User: What is the target, and where does the binder sit?

Model: The target is FlgE, a bacterial flagellar protein; this sequence may be just one domain. A two-helix minibinder lies along its helices and reaches its C-terminal tail. All structures and binding outcomes here are computational estimates, and none has been measured.

User: The target sequence is: MSDLSILGTAQAGMQTGLNGLKRNALNLASKDAMQSQGAPVEDLVEMKMNQYQVLASGKVIEAVDEILGSLLDEKI

The starting binder, our first parent sequence, is: MSEFEKNRALNVSILLEQMSGLSDLKAVLEEKLEKYEAKAEETGNTDPEILEQIAIHRKHIKRIDELLDLNAAIINS

Folding the sequences together gives this model.
Amino acid sequence: MSDLSILGTAQAGMQTGLNGLKRNALNLASKDAMQSQGAPVEDLVEMKMNQYQVLASGKVIEAVDEILGSLLDEKI
Amino acid sequence: MSEFEKNRALNVSILLEQMSGLSDLKAVLEEKLEKYEAKAEETGNTDPEILEQIAIHRKHIKRIDELLDLNAAIINS
């Protein structure tokens, strides 16, 4: 995973979070089909963390886009 | 270490890496802001284009601080 630029790290965070959400959904579907013997608490907590990862990464991308646009419009 | 703990460690690592990049960008903006503030003082704070850039840079720095707080809050959740 690259840390060479803030946009790159935000895109990696978005991808990592989305991949995690996909894994969480597949795990929950699998446990449901096998009549899970316990609450899927760890999967639900992990899903919430992955959702926050996507949220934070998206906000960073929005901010960087706005900042770069503002700098490109700079007259000085 | 459980699978849950490994995944949390990965997410925390990425959030910290984002904070490092945000801090670097903030430092660049702070340096630019300092130069604009000095230039505004040299011209008696009357150049509207310079004053606008000061306001824009302060807004961006505040936005970055908010994102740093968000990432920290997620890490501590």
């Amino acid at each position: 995973m690259s840390d060479l630029s803030i946009l790159g790290t935000a895109q990696a965070g978005m991808q990592t979070g989305l991949n995690g959400l996909k894994r969480n959904a597949l795990n929950l579907a699998s446990k449901d089909a096998m009549q899970s013997q316990g609450a899927p608490v760890e999967d639900l907590v992990e899903m919430k963390m992955n959702q926050y990862q996507v949220l934070a990464s998206g906000k960073v991308i929005e901010a960087v886009d706005e900042i770069l646009g503002s700098l490109l419009d700079e007259k000085i | 270490m459980s699978e849950f703990e490994k995944n949390r460690a990965l997410n925390v690592s990425i959030l910290l890496e984002q904070m490092s990049g945000l801090s670097d960008l903030k430092a660049v903006l702070e340096e630019k802001l300092e130069k604009y503030e000095a230039k505004a003082e040299e011209t008696g704070n009357t150049d509207p284009e310079i004053l606008e850039q000061i306001a824009i840079h302060r807004k961006h720095i505040k936005r970055i601080d908010e994102l740093l707080d968000l990432n920290a809050a997620i890490i501590n959740s």

The first trial makes E3R and L16R in the binder, where neither residue has a steady target contact. Does that favour binding or disfavour it?

Model: The predictions favour it, so this becomes the parent sequence. Arg3 forms salt bridges with target Asp43 and Glu46, while Arg16 makes no steady contact. Replacing a negative charge with a positive one beside this acidic patch probably explains the gain.

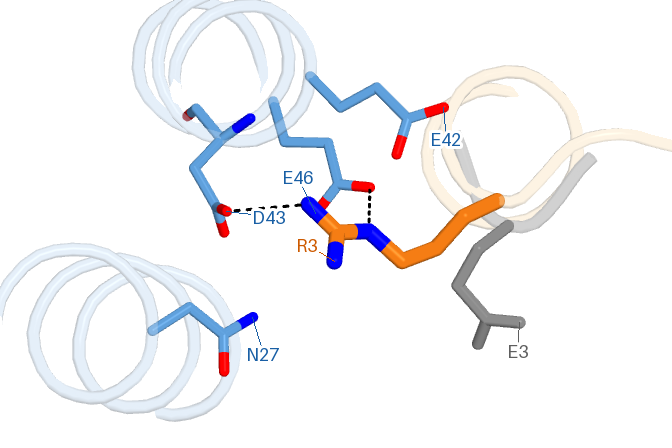
E3R with target Glu42, Asp43 and Glu46, showing the old side chain in gray, the new in orange and target residues in blue. Only one of the repeated predictions is pictured each time, with dashes for its possible hydrogen bonds; only those that persist from model to model count as bonds in the text.

User: Glu17 grazes target Thr9; Gln18 rests on target Thr9 and Ala10 and hydrogen-bonds to Ser57. Do E17A and Q18E compromise binding?

Model: No, they are a predicted improvement, and both carry forward. Ala17 still grazes Thr9, while Glu18 keeps the Ser57 bond and packs against target Ile6, Ala10 and Ser57. The fit may be snugger, but either substitution could be responsible.

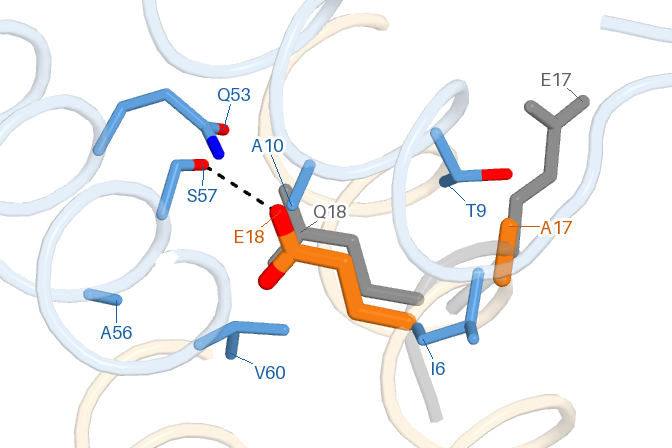
Q18E and E17A with target Ile6, Thr9, Ala10 and Ser57.

User: Leu25 packs against target Ile67, and Lys59 pairs with target Glu66. Are L25Q and K59T harmful or helpful?

Model: Very harmful in the model, so the parent sequence stays. The binder shifts to a different pose, with Gln25 against target Val54 and Leu55 and Thr59 making no steady contact. Losing a hydrophobic contact and a salt bridge together may unseat it.

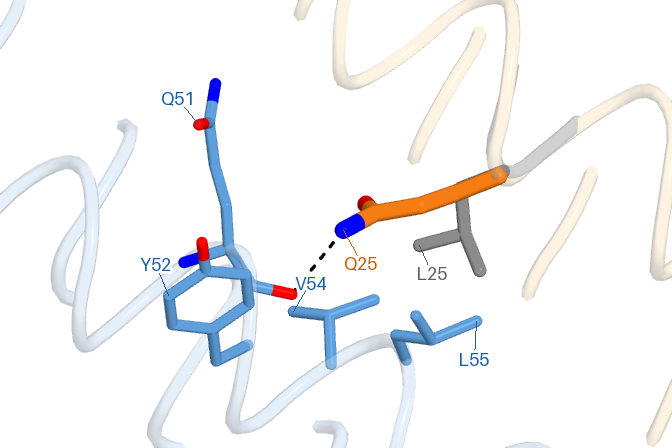
L25Q with target Val54 and Leu55, the old binder laid onto the new pose.

User: Ala17 and Ile56 brush target Thr9 and Ser70, respectively. Tyr36 engages target Glu74 and Ile76, and His60 target Glu66, Ile67 and Ser70. True or false: A17N, Y36V, I56L and H60Y would cost binding.

Model: True, with a large predicted loss, and they are dropped. No reliable pose emerges to explain it. Valine may be too short to reach the target's tail, or tyrosine too bulky at 60.

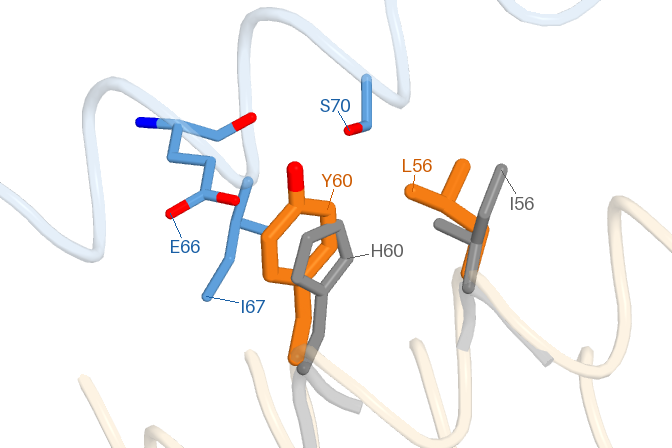
H60Y and I56L laid onto the earlier pose, with target Glu66, Ile67 and Ser70.

User: Glu49 only skims target Lys75, and Gln53 target Glu74. Is the binder worse after E49K and Q53E?

Model: No, it is expected to bind about the same, and the parent sequence stands. Lys49 grazes target Ile76; Glu53 packs against Ile76 but sits near the like-charged Glu74. These effects may cancel or simply matter little.

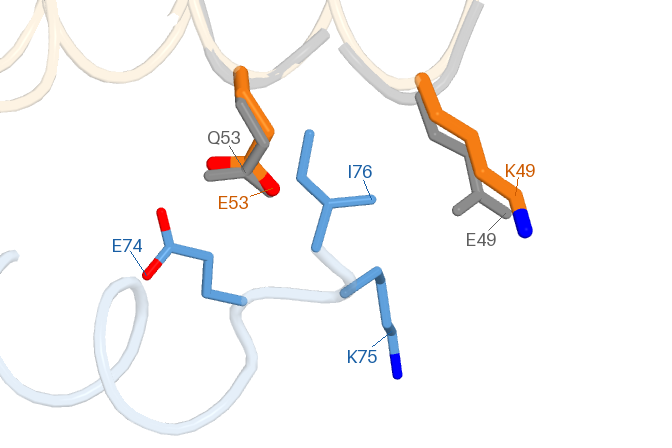
Q53E and E49K with target Glu74, Lys75 and Ile76.

User: Phe4 touches target Val45, Leu70 touches target Ala56 and Lys59, and Lys39 and Ser77 have no steady partner. Would you expect F4A, K39R, L70F and S77Q to loosen the hold?

Model: No, the modelled hold tightens, and all four enter the parent sequence. Ala4 keeps Val45 and gains a backbone hydrogen bond to target Glu42. Phe70 adds target Leu55, Gln77 meets target Tyr52, and Arg39 brushes target Ile76. The aromatic ring may cover more hydrophobic surface, though no substitution can be credited alone.

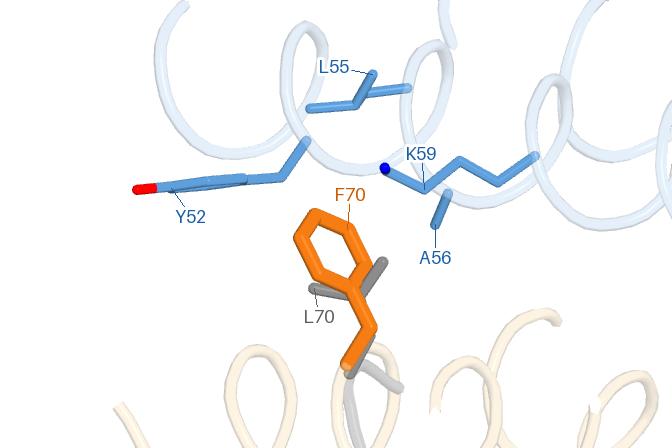
L70F with target Leu55, Ala56 and Lys59.

User: Asn7 hydrogen-bonds to target Arg23 and Asn50, Asn11 to target Asn50, and Tyr36 to target Glu74 and the Ile76 backbone; Arg39 brushes Ile76. Do N7Q, N11Q, Y36F and R39K favour binding?

Model: They disfavour it in the predictions and are set aside. Gln7 loses Arg23, Gln11 bonds to the backbone of target Met49 instead of Asn50, Phe36 loses both hydrogen bonds, and Lys39 loses contact. The longer amides may fit this polar cluster poorly.

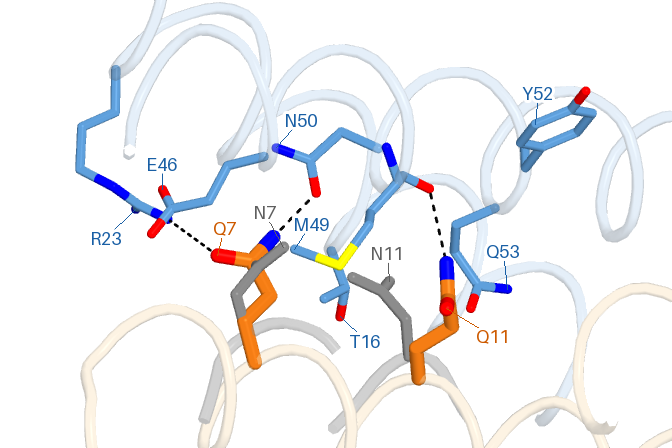
N7Q and N11Q with target Arg23, Met49 and Asn50.

User: Glu18 bonds to target Ser57, and His57 skims target Leu71 and Glu74. Leu67 lies on target Lys59 and Val60, and Ile74 on target Met49 and Tyr52. Do E18D, H57Y, L67M and I74W compromise binding?

Model: Yes, severely by the computed result, so none is kept. Asp18 holds Ser57 but trades target Ala10 for Val60, and the others keep or extend their packing. Binder Ala4, however, loses its contacts, and Asn7 its bond to target Arg23. Perhaps the altered sizes displace the first helix.

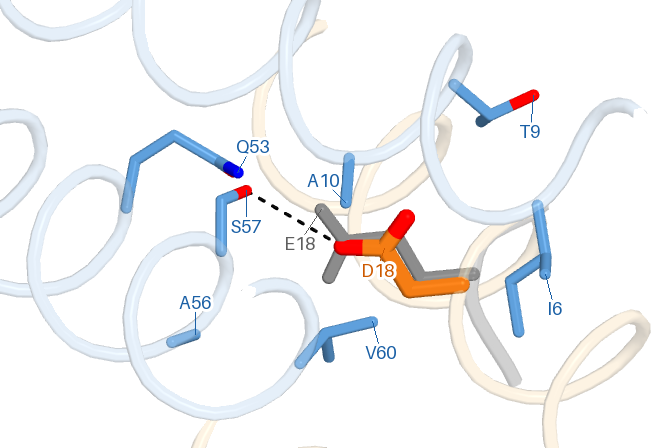
E18D with target Ala10, Ser57 and Val60.

User: Asn7 bonds to target Arg23 and Asn50, and Ile14 covers target Gly13, Thr16 and Gln53. Arg39 brushes target Ile76, and Phe70 covers target Leu55, Ala56 and Lys59. Are N7L, I14L, R39Y and F70R harmful or helpful?

Model: Very harmful, the prediction suggests, and they are discarded. Without a dependable pose the cause is uncertain, but leucine cannot make Asn7's side-chain hydrogen bonds, and arginine may be repelled by target Lys59.

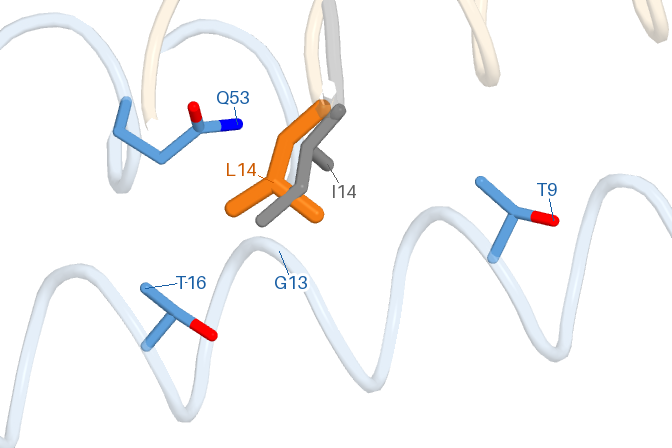
I14L laid onto the earlier pose, with target Gly13, Thr16 and Gln53.

User: Leu10 sits against target Thr16, and Glu18 against target Ala10 and Ser57. True or false: L10P and E18S would cost binding.

Model: True, much predicted binding is lost, and the parent sequence remains. Pro10 merely grazes Thr16, Ser18 only skims target Thr9, and binder Asn7 loses target Arg23. Proline probably distorts the helix, and serine seems too short to reach Ser57.

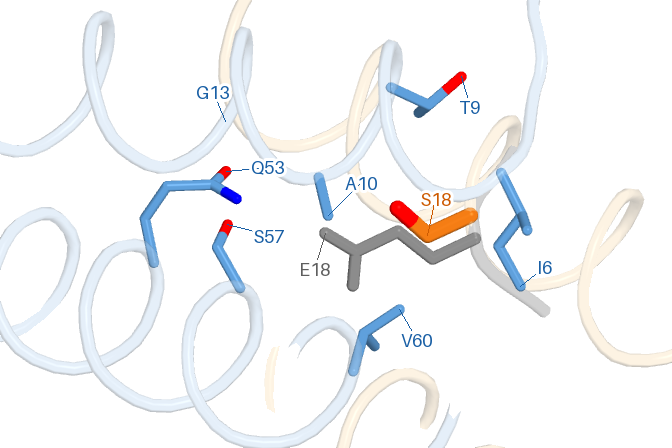
L10P's companion substitution E18S, with target Thr9, Ala10 and Ser57.

User: Glu18 bonds to target Ser57, and His60 to target Ser70. Phe70 and Ile74 cover the target from Met49 to Lys59. Is the binder worse after E18I, H60I, F70M and I74V?

Model: Yes, it is predicted to bind far worse, so none carries forward. No trustworthy pose is found. Both isoleucines remove hydrogen-bonding groups, and the other substitutions shrink hydrophobic side chains; any could contribute.

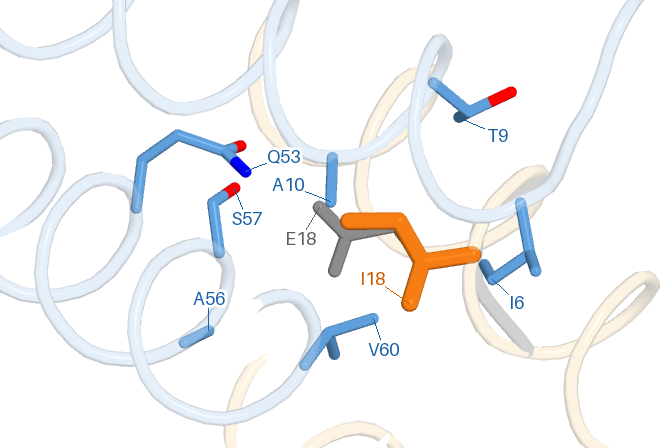
E18I laid onto the earlier pose, with target Ala10 and Ser57.

User: Ala4 contacts target Glu42 and Val45, while Arg8, Leu15 and Leu25 meet target Met49, Gln53 and Ile67, respectively. Would A4S, R8P, L15M and L25A loosen the hold?

Model: Yes, the modelled hold loosens greatly, and they are dropped. Ser4, Pro8 and Ala25 have no steady contacts, Met15 only brushes target Gln53 and Ala56, and binder Arg3 loses its salt bridges. Proline likely disrupts the helix, while alanine leaves Ile67 less covered.

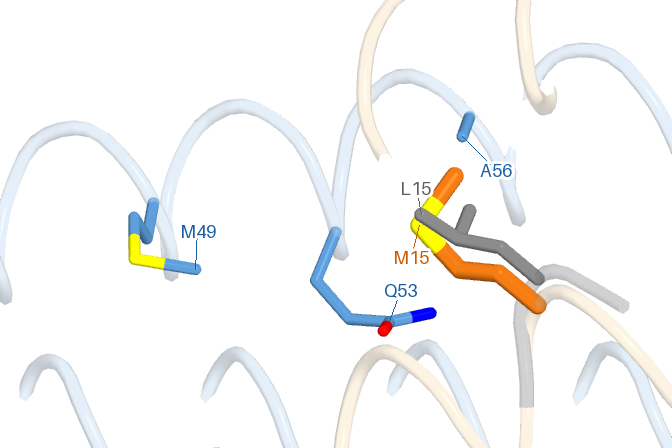
L15M with target Gln53 and Ala56.

User: Arg3 pairs with target Asp43 and Glu46, and Ala4 contacts target Glu42 and Val45. Asn11 engages target Met49, Asn50 and Gln53, and Arg39 brushes target Ile76. Do R3E, A4S, N11Q and R39K favour binding?

Model: They disfavour computed binding, leaving the parent sequence in place. Glu3, Ser4 and Lys39 lose contact, Gln11 keeps only its Asn50 bond, and binder Asn7 loses its hydrogen bonds. Repulsion between Glu3 and the acidic patch is a plausible contributor.

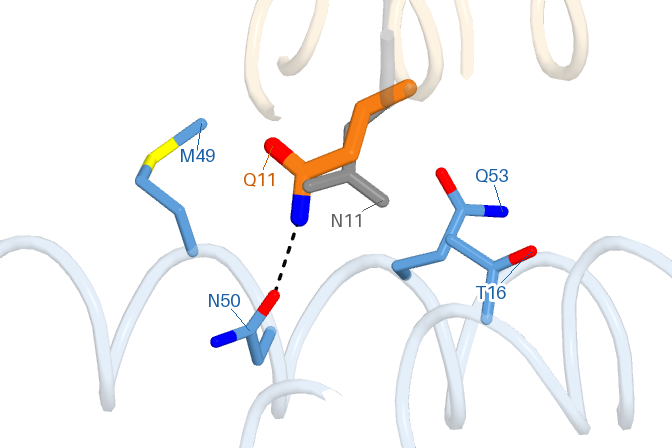
N11Q with target Met49, Asn50 and Gln53.

User: Lys6 and Glu34 lack steady contacts, Glu18 bonds to target Ser57, and His60 meets target Ile67 and bonds to Ser70. Do K6G, E18Q, E34A and H60N compromise binding?

Model: No, predicted binding roughly matches the parent sequence, which stays. Gln18 retains the Ser57 bond, suggesting that length and polarity count more than charge there. Asn60 keeps Ile67 but loses Ser70, so that bond seems dispensable.

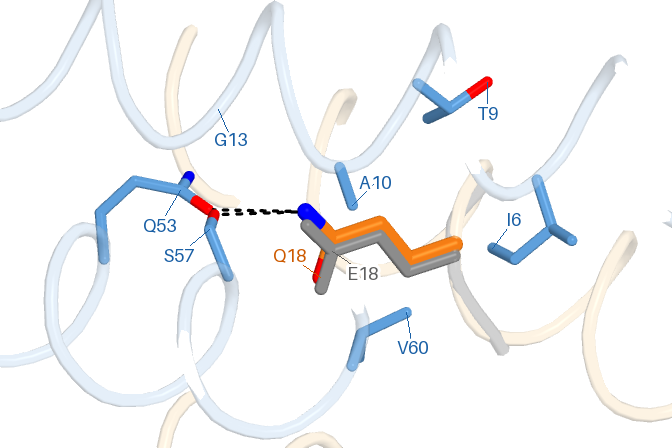
E18Q with target Thr9, Ala10 and Ser57.

User: Glu18 lies against target Ala10 and Ser57, and Phe70 against target Leu55, Ala56 and Lys59. Are E18W and F70Q harmful or helpful?

Model: Strongly harmful in the model, and neither is kept. Trp18 spreads over target Thr9, Ala10, Ala56 and Val60 but lacks the Ser57 bond. Gln70 gives up the ring's packing for a backbone hydrogen bond with target Tyr52. The new contacts apparently cannot replace the old.

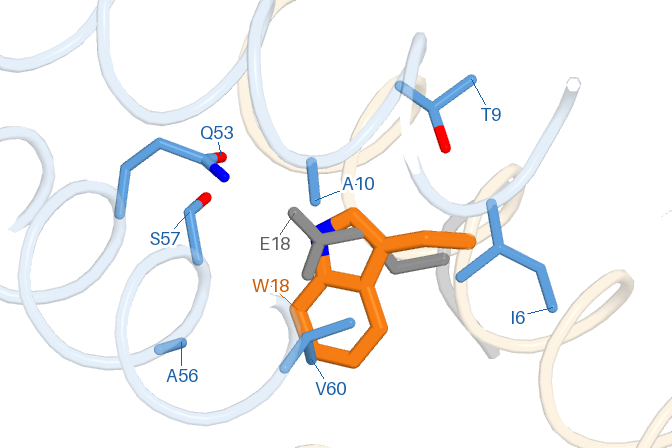
E18W with target Thr9, Ala10, Ala56 and Val60.

User: Arg3 pairs with target Asp43 and Glu46, and Leu15 meets target Gln53. Leu29 covers target Ile67 and Leu71, and His60 target Ile67 and Ser70. True or false: R3N, L15H, L29Y and H60Q would cost binding.

Model: True, the predicted loss is large, so they are set aside. No convincing pose remains to show why. Asparagine cannot form salt bridges, and rings may fit poorly where the leucines sat.

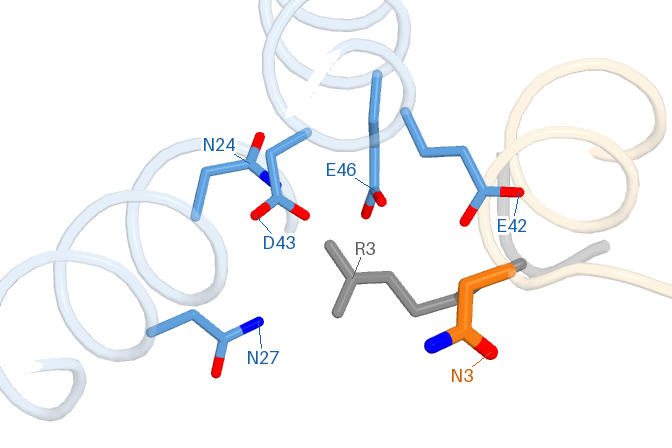
R3N with target Glu42, Asp43 and Glu46.

User: Tyr36 packs against and hydrogen-bonds to target Glu74 and Ile76, while His57 skims target Leu71 and Glu74. Is the binder worse after Y36F and H57K?

Model: No, it should bind about the same by prediction, and the parent sequence stands. Phe36 keeps the packing, Lys57 forms a salt bridge with Glu74, and binder Arg39 bonds to the Ile76 backbone. Either the tyrosine hydroxyl matters little or these contacts compensate.

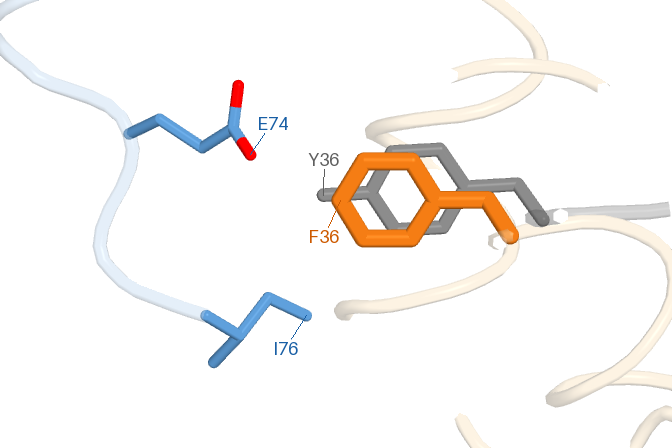
Y36F with target Glu74 and Ile76.

User: Arg63 sits near the like-charged target Lys59, and Leu67 packs against target Lys59 and Val60. Would R63I and L67I loosen the hold?

Model: No, the computed hold is essentially unchanged, and the parent sequence stays. Ile63 brushes target Ala63 and Glu66, and Ile67 preserves the leucine's contacts. Removing the like charge brings no evident gain, perhaps because it is exposed to water.

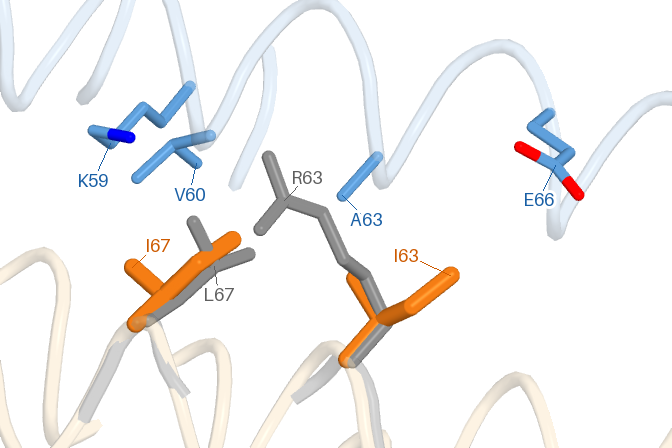
L67I and R63I with target Lys59, Val60, Ala63 and Glu66.

User: Which design comes out best?

Model: The one from trial 6, carrying E3R, F4A, L16R, E17A, Q18E, K39R, L70F and S77Q. It is predicted to bind far better than the start, with a confidently modelled interface.

Its sequence is: MSRAEKNRALNVSILRAEMSGLSDLKAVLEEKLEKYEARAEETGNTDPEILEQIAIHRKHIKRIDELLDFNAAIINQ

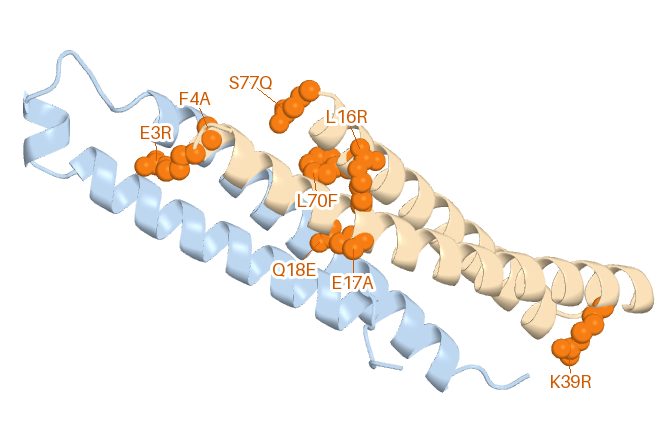
The final complex, with the target pale blue, the binder pale orange and side chains changed from the start as orange spheres.

User: What does this target want from a binder?

Model: The predictions favour arginine at binder position 3, facing target Asp43 and Glu46, and asparagines at 7 and 11 for the polar cluster around target Arg23 and Asn50. Position 18 suits glutamate or glutamine, reaching target Ser57.

They also favour hydrophobic packing along both helices: binder Ile14 against target Gly13 and Thr16, leucines at 22, 25 and 29 over target Val60, Ile67 and Leu71, leucine or isoleucine at 67, Phe70 over target Leu55 and Ala56, and Ile74 against target Met49 and Tyr52. An aromatic ring at 36 suits the target's tail.

They argue against prolines in the first helix, an acid at 3, short or hydrophobic residues at 18, and polar replacements at 25 or 70. Because substitutions always came in groups, each preference remains an inference.